# Substitutions in a minibinder against ribosome-binding factor A

The target is ribosome-binding factor A from Bacillota, a protein that assists maturation of the small ribosomal subunit.

Target sequence: MSIKQERLNQIIFKEVSEIIQFSLKDPNIGFVTITDVQVTNDYSYATIYVSFLGKQERNEAGIKALNHGKGFIRSELAKKLTIRKVPELLFKLDETLTKSRKIDAILQEIKKDDK

Starting 94-residue minibinder: SRREREEEIARLKRELEELKAKIQEEFERVAENMEPEDREIGKKVLRALFFASFPGQDIEAIVDIHAELLGGSEKLKELIREFLEVMEKIYELQ

Backbone model:
Amino acid sequence: MSIKQERLNQIIFKEVSEIIQFSLKDPNIGFVTITDVQVTNDYSYATIYVSFLGKQERNEAGIKALNHGKGFIRSELAKKLTIRKVPELLFKLDETLTKSRKIDAILQEIKKDDK
Amino acid sequence: SRREREEEIARLKRELEELKAKIQEEFERVAENMEPEDREIGKKVLRALFFASFPGQDIEAIVDIHAELLGGSEKLKELIREFLEVMEKIYELQ
């Protein structure tokens, strides 16, 4: 990966995080955070990996909602970037945290107490 | 006014950075006694918290989950709650 790609990954990470945090006011997405960004070599596409803290069904609904909103997010990103070509966005689940048995056990224990 | 709202957001973002530093410091103190696997999970969870979005979500549930994952310190729990409350204030002003 080139130095330019890595710098663009970090810029997209920061800017898309802020857009999701403060501009995309959709509670149907749930608790979401960006964990990684991977821009293609030709800068045409950016895969944005996200993690949720919820049950699998809720997380799958959240990722679908994010991808339905990707046009709005890309439009906001374009206002902040000075590059000629803004990549198309694709949101994908980062399953690294949700595959942890410790995290899963804690989530089940807490939700059981609430309901 | 717009200017007053923007100044308040800037002040709250500075407060967030101070809270992030305090949370990081407290986590590092607690993590000294954690197993290596738990420490690595905690590092990832903490980074995820700092970039999280949660409009309309139950703040206390988020606090409980993160405090447990990050070692369960009462000081850490209060710092995380404060961080999330400041985040909500910024969201409401935007």

The site spans a target helix bearing Phe13, Gln21 and Phe22, the following loop through Phe31, the strand residue Thr33, and a helix bearing Ile103 and Ile106. The binder meets it with helices 2 to 4 and the loop after helix 2. All structures and outcomes here are computed, with changes in binding inferred from modelled interfaces rather than measured.

Substitutions always refer to the binder, and each design is compared with the parent sequence, the best one up to that point.

## 1. Pro55Asn and His66Phe

Loop residue Pro55 grazes target Asp26 and Pro27, while His66 in helix 3 packs on target Phe31. With Pro55Asn and His66Phe, predicted binding comes out stronger than for the starting sequence, and both are carried forward.

Asn55 rests on target Gly30, and Phe66 reaches target Leu53 as well as Phe31. Binder Phe51 and Tyr91 gain backbone hydrogen bonds, although Gln57 loses contacts. A more hydrophobic ring and a less constrained loop may both contribute.

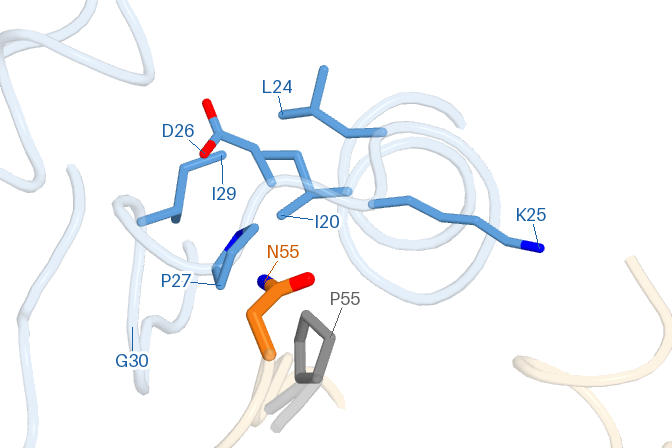
Pro55Asn near target Asp26, Pro27 and Gly30, with the old side chain gray, the new one orange and target residues blue. Each close-up shows one of several predicted models, with close polar atoms joined by dashes; the discussion ignores those that don't recur across predictions.

## 2. Phe51Asn and Ala61Glu

Phe51 in helix 2 packs on target Phe13 and Ser17, with a backbone hydrogen bond to Gln21; Ala61 in helix 3 has no stable contact. If both substitutions are applied, binding is predicted to go down.

Asn51 retains the Phe13 and Gln21 contacts but loses Ser17, and Glu61 only brushes target Ile110. Lost aromatic packing or a charge beside a hydrophobic residue could be responsible.

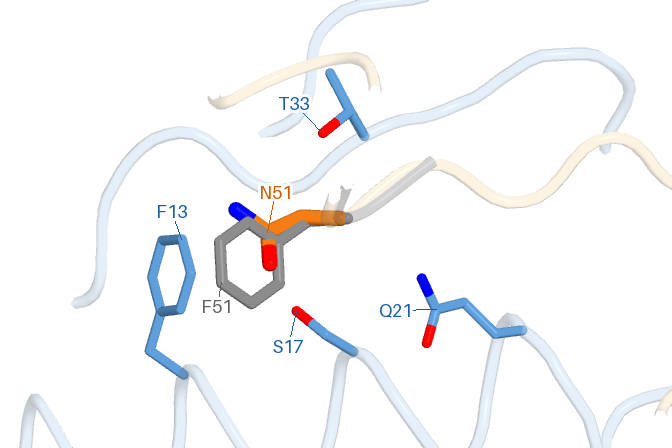
Phe51Asn with target Phe13, Ser17 and Gln21.

## 3. Ala52Tyr and Ile65Phe

Loop residue Ala52 touches target Phe31 and makes a backbone hydrogen bond to Gln21. Ile65 in helix 3 lies against target Leu107 and Ile110. The modelled complex bearing both substitutions is likely much looser than with the parent sequence.

Phe65 contacts target Phe31, Leu53 and Leu107, and Tyr52 still touches Phe31. However, binder positions 48, 51 and 52 lose backbone hydrogen bonds, suggesting that the added bulk pushes the chains apart.

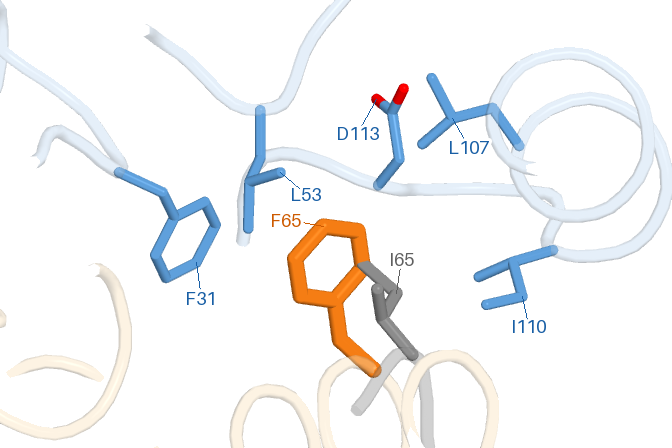
Ile65Phe with target Phe31, Leu53, Leu107 and Ile110.

## 4. Ala52Trp and Asn55Thr

In the binder loop, Ala52 contacts target Gln21 and Phe31, and Asn55 sits on target Gly30. Together, these substitutions sharply weaken predicted affinity.

The model cannot place this binder reliably, so its contacts cannot be interpreted. Tryptophan may be too large for position 52, though the branched threonine could also disturb the loop.

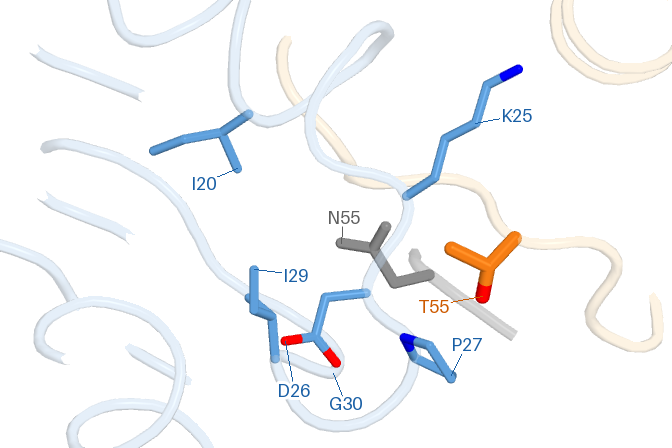
Asn55Thr near target Ile20, Pro27 and Gly30.

## 5. Asp38Met, Ile41Val, Ile62Leu and Tyr91Phe

In helix 2, Asp38 forms a salt bridge with target Lys102 and Ile41 contacts target Ile103. Ile62 in helix 3 touches target Phe31, and Tyr91 in helix 4 engages target Phe22 and Lys25. The predicted interaction loses considerable strength against the parent sequence.

Met38 replaces the salt bridge with simple packing, Val41 scarcely reaches the target, and Leu62 leaves Phe31. Binder Ser53 also loses its hydrogen bond to target Ile20. Phe91 preserves the tyrosine's contacts, so the other substitutions seem likelier causes.

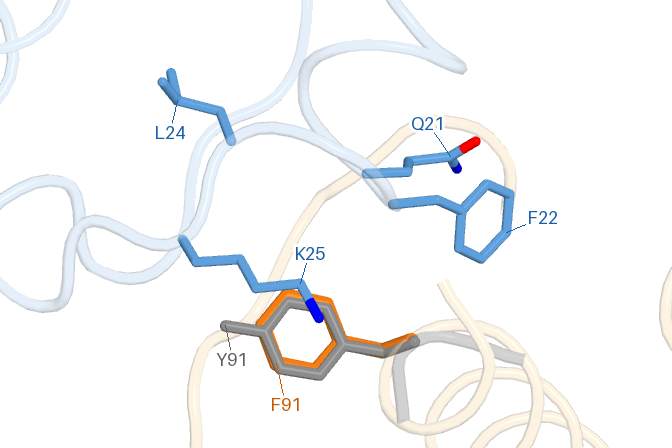
Tyr91Phe with target Phe22 and Lys25.

## 6. Asp38Asn, Ala48Lys, Ala52Leu and Ser53Asp

Asp38 pairs with target Lys102, Ala48 in helix 2 bonds to target Thr33, and Ala52 contacts target Gln21 and Phe31. Loop residue Ser53 hydrogen-bonds to the target backbone at Ile20 and Val32. With all these substitutions, computed binding comes out far weaker.

No dependable binding mode emerges. Larger or charged side chains plausibly cannot fit where the backbones approach so closely, and the salt bridge is removed too.

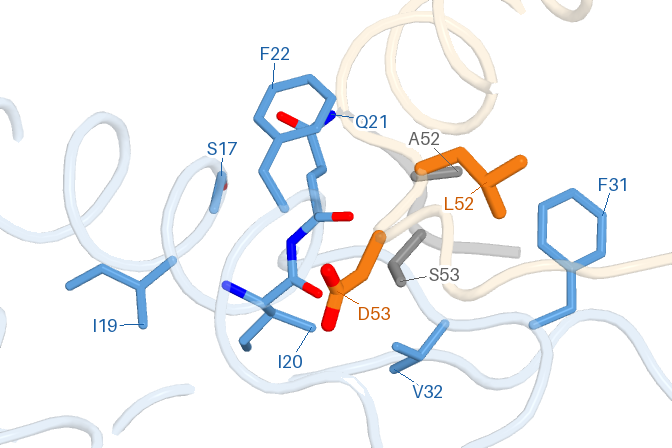
Ser53Asp and Ala52Leu, laid onto the parent sequence's pose, near target Ile20, Gln21, Phe31 and Val32.

## 7. Glu68Leu, Leu69Ile, Tyr91His and Glu92Ala

In helix 3, Glu68 touches target Ile106, and Leu69 touches target Ile103 and Ile106. In helix 4, Tyr91 engages target Phe22 and Lys25, while Glu92 grazes Lys25. If these substitutions are made, binding is expected to fall.

Leu68 and Ile69 keep the same partners, and Ala92 has none. His91 retains its packing but bonds to the backbone of target Leu24 instead of Lys25. Binder Phe51 and Ser53 lose contacts with target Gln21, and Ile62 with Phe31, suggesting a slight shift of the whole interface.

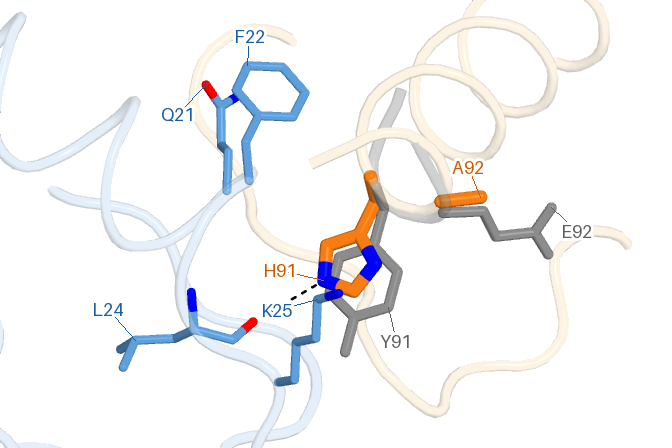
Tyr91His and Glu92Ala with target Phe22, Leu24 and Lys25.

## 8. Lys44Phe and Ala52Tyr

Lys44 in helix 2 just reaches target Leu97, and Ala52 contacts target Gln21 and Phe31. The complex bearing this pair is predicted to be looser than with the parent sequence.

Phe44 packs broadly, including on target Thr33, Leu53, Leu97 and Ile103. Yet Tyr52 again lacks the bond to Gln21, and binder Ala48 separates from Thr33. As in design 3, tyrosine may obstruct close backbone approach, possibly masking a benefit from Phe44.

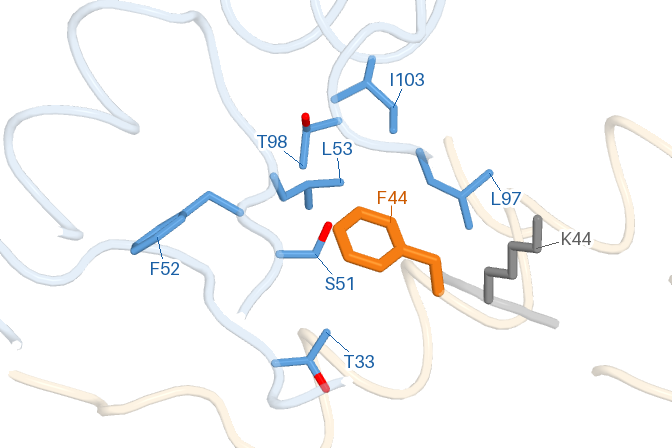
Lys44Phe with target Thr33, Leu53, Leu97 and Ile103.

## 9. Phe54His and Glu92Arg

Loop residue Phe54 packs on target Phe31, and Glu92 marginally contacts target Lys25. This pair of substitutions lowers predicted affinity.

Both new residues keep the same partners, so the contacts do not explain the decline. Histidine's greater polarity, or a positive charge near Lys25, may be unfavorable.

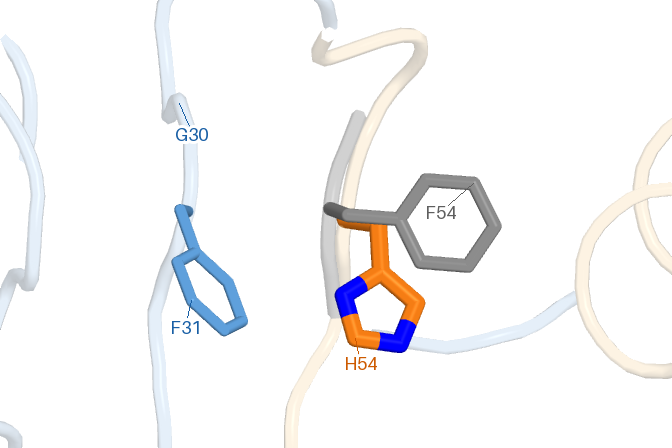
Phe54His with target Gly30 and Phe31.

## 10. Phe50Lys and Tyr91Met

Phe50 in helix 2 makes a backbone hydrogen bond to target Gln21. Tyr91 packs on target Phe22 and Lys25, with a backbone bond to the latter. The modelled interaction loses strength against the parent sequence.

Lys50 keeps its bond, but Met91 retains only Phe22, and binder Asn55 and Ile62 lose their packing. A ring at position 91 may span Phe22 and Lys25 better than a flexible chain.

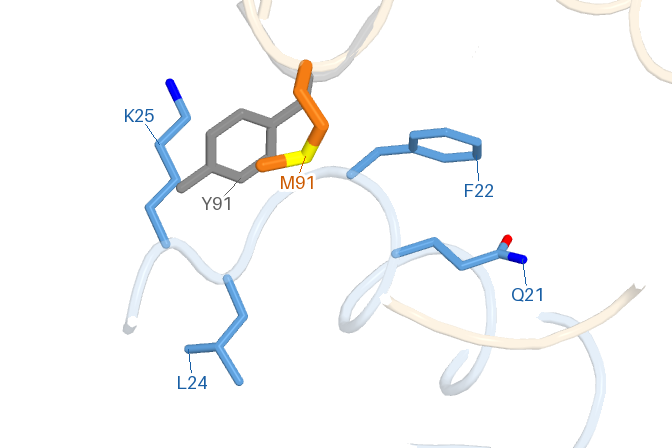
Tyr91Met with target Phe22 and Lys25.

## 11. Val45Tyr and Gln57Ala

Val45 in helix 2 touches target Ile103, and loop residue Gln57 lies against target Phe31. With both substitutions, predicted binding comes out stronger, and this design becomes the parent sequence.

Tyr45 extends to target Leu97 while keeping Ile103, whereas Ala57 only skims Phe31. Fuller coverage of the hydrophobic patch is a plausible explanation, although neither substitution is tested alone.

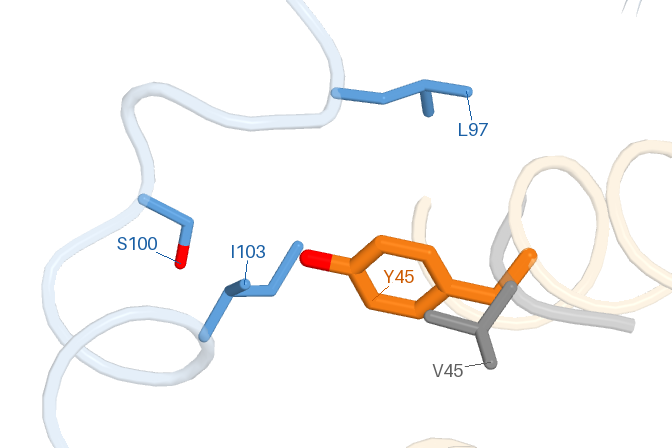
Val45Tyr with target Leu97, Ser100 and Ile103.

## 12. Pro36Gly and Glu68Lys

Pro36 in helix 2 makes no lasting target contact, and Glu68 packs on target Ile106. If both are substituted, binding is predicted to stay about flat, so the parent sequence is retained.

Gly36 remains uninvolved. Lys68 keeps Ile106 and adds a salt bridge to target Glu109, while binder Tyr45 bonds to the backbone of target Leu97. The new charge pair may contribute little because water competes for surface charges.

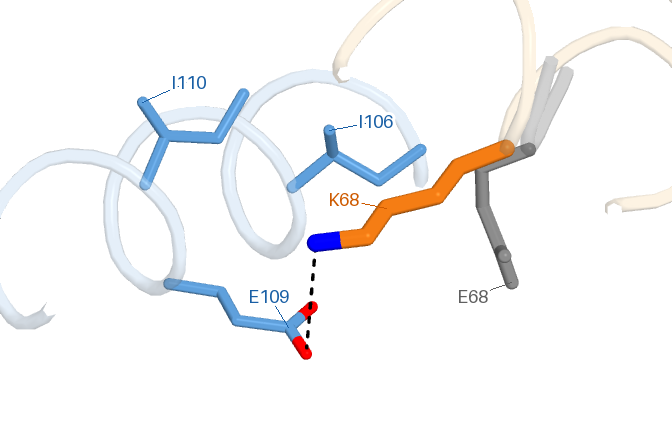
Glu68Lys with target Ile106 and Glu109.

## 13. Phe66Gln and Gln94Thr

Phe66 packs on target Phe31, and the terminal Gln94 on target Phe22. The modelled complex bearing these substitutions is likely far looser.

Gln66 merely brushes target Leu53, and Thr94 is only marginally near target Phe22 and Lys25. Binder Phe54 also leaves Phe31, while Phe50 and Ser53 lose hydrogen bonds. Removing the ring at position 66 may unsettle the aromatic cluster and the adjacent loop.

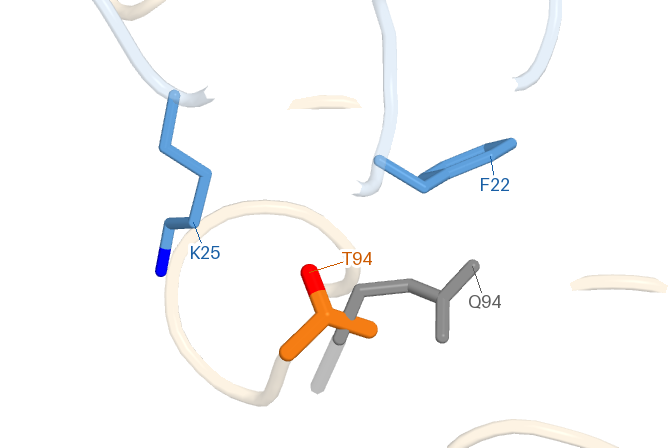
Gln94Thr with target Phe22 and Lys25.

## 14. Phe51Met and Gln94Ala

Phe51 contacts target Phe13, Ser17 and Gln21, and Gln94 rests on target Phe22. Substituting both weakens computed affinity.

Met51 loses Ser17, Ala94 exchanges Phe22 packing for a backbone bond to target Lys25, and binder Ile65 leaves target Ile106. Reduced packing at several points may account for the result.

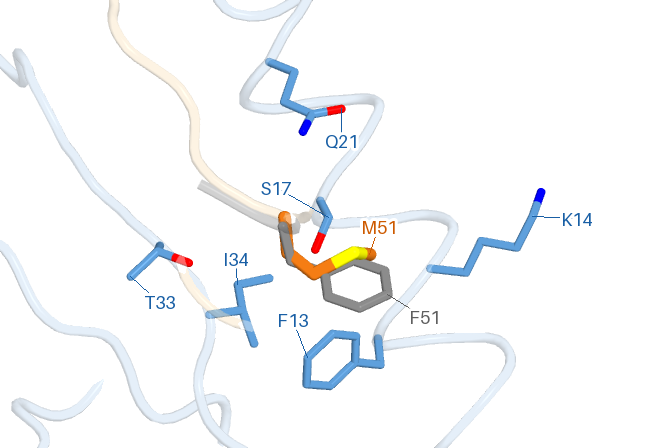
Phe51Met with target Phe13, Ser17 and Gln21.

## 15. Lys13Arg, Phe51Asn, Ile62Val and Asp64Glu

Lys13 in helix 1 has no persistent target contact, and Phe51 contacts target Phe13, Ser17 and Gln21. In helix 3, Ile62 packs on target Phe31 and Asp64 grazes target Ile110. The predicted interaction gains strength over the parent sequence, and all four substitutions are carried forward.

Arg13 forms a salt bridge with target Glu18 and packs on Phe22. Val62 keeps Phe31, and Glu64 makes no stable contact. Asn51 behaves as in design 2, so it appears tolerable here without being demonstrably helpful. Arginine's new contacts are the most evident candidate for the gain.

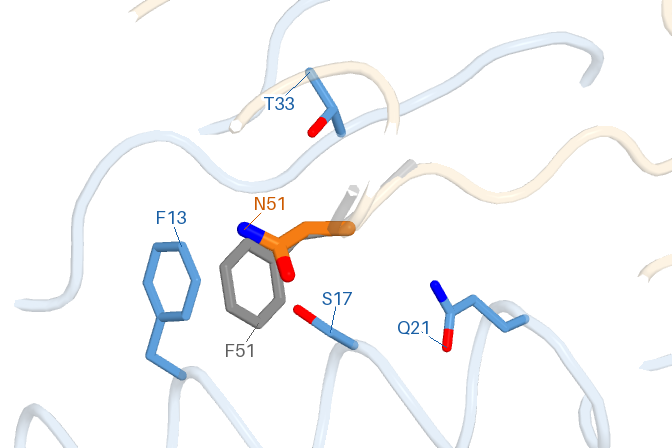
Phe51Asn with target Phe13, Ser17, Gln21 and Thr33.

## 16. Tyr45Phe and Phe54Lys

Tyr45 packs on target Leu97 and Ile103 and hydrogen-bonds to Ser100, while Phe54 lies against target Phe31. With these substitutions, predicted binding comes out much weaker.

Phe45 keeps the packing but, lacking a hydroxyl, loses Ser100. Lys54 hardly reaches target Gly30 and Phe31, and binder Glu68 loses a backbone bond to target Lys102. Together with design 9, this suggests that position 54 prefers a nonpolar ring, although the missing hydroxyl may also matter.

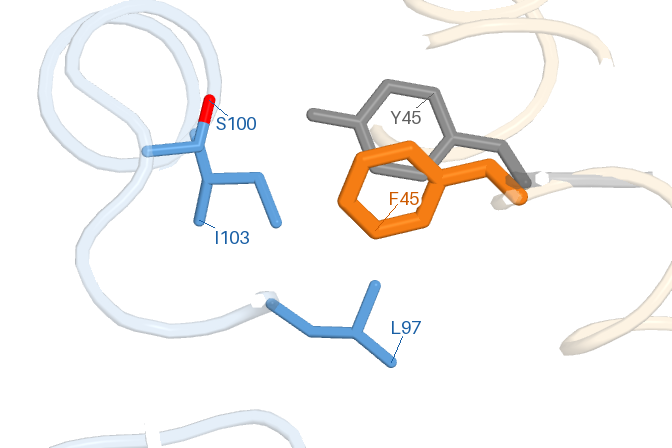
Tyr45Phe with target Leu97, Ser100 and Ile103.

## 17. Ser53Thr and Gln94Tyr

Ser53 packs on target Ile20 and Gln21 and bonds to the backbone of Ile20 and Val32; Gln94 touches target Phe22. If both substitutions are applied, binding is expected to go down.

Thr53 preserves these contacts and adds packing on Val32, and Tyr94 stays on Phe22. Binder Asn55, however, loses its hydrogen bond to the Ile20 backbone, perhaps because the extra methyl group crowds the loop.

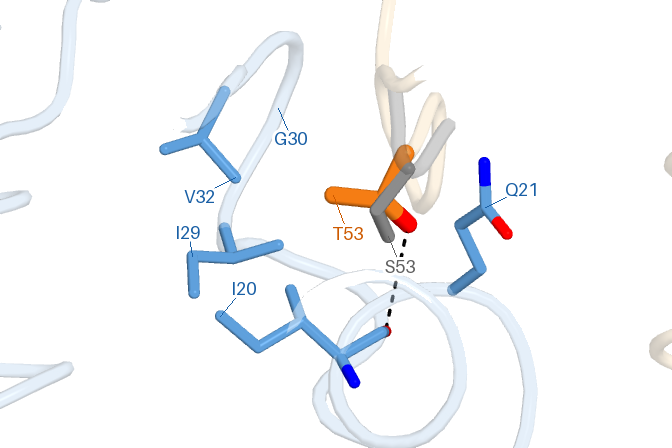
Ser53Thr with target Ile20, Gln21 and Val32.

## What the predictions favor

Design 15 is the best overall, with a confidently modelled interface and much stronger predicted binding than the starting sequence. It carries Lys13Arg, Val45Tyr, Phe51Asn, Pro55Asn, Gln57Ala, Ile62Val, Asp64Glu and His66Phe.

Final sequence: SRREREEEIARLRRELEELKAKIQEEFERVAENMEPEDREIGKKYLRALFNASFNGADIEAVVEIFAELLGGSEKLKELIREFLEVMEKIYELQ

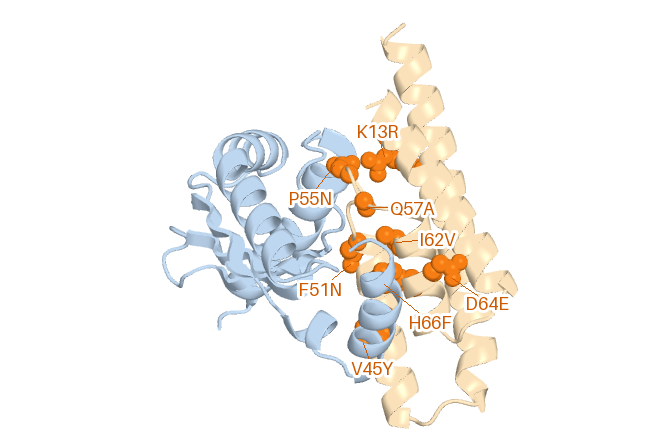
The final complex, with the target pale blue, the binder pale orange and side chains differing from the start as orange spheres.

Because substitutions arrive in groups, individual preferences remain inferences. The predictions favor close backbone contact between binder positions 48 to 55 and target Ile20, Gln21, Gly30, Val32 and Thr33. Small residues suit positions 48, 52 and 53, and Asn55 adds hydrogen bonding.

Around this segment, target Phe31 is best served by phenylalanines at binder positions 54 and 66, supported by Val62. Binder Tyr45 combines packing on target Leu97 and Ile103 with a bond to Ser100, while aliphatic Ile65 and Leu69 cover target Ile106. Target Phe22 is enclosed by binder Met87, Ile90, Tyr91, Gln94 and Arg13, which also pairs with target Glu18.

The predictions disfavor bulk at position 52, where every enlargement accompanies a decline, as well as crowding at 53 and polar replacements for the rings at 54 and 66. Added packing or surface salt bridges appear less valuable than preserving the central backbone hydrogen bonds.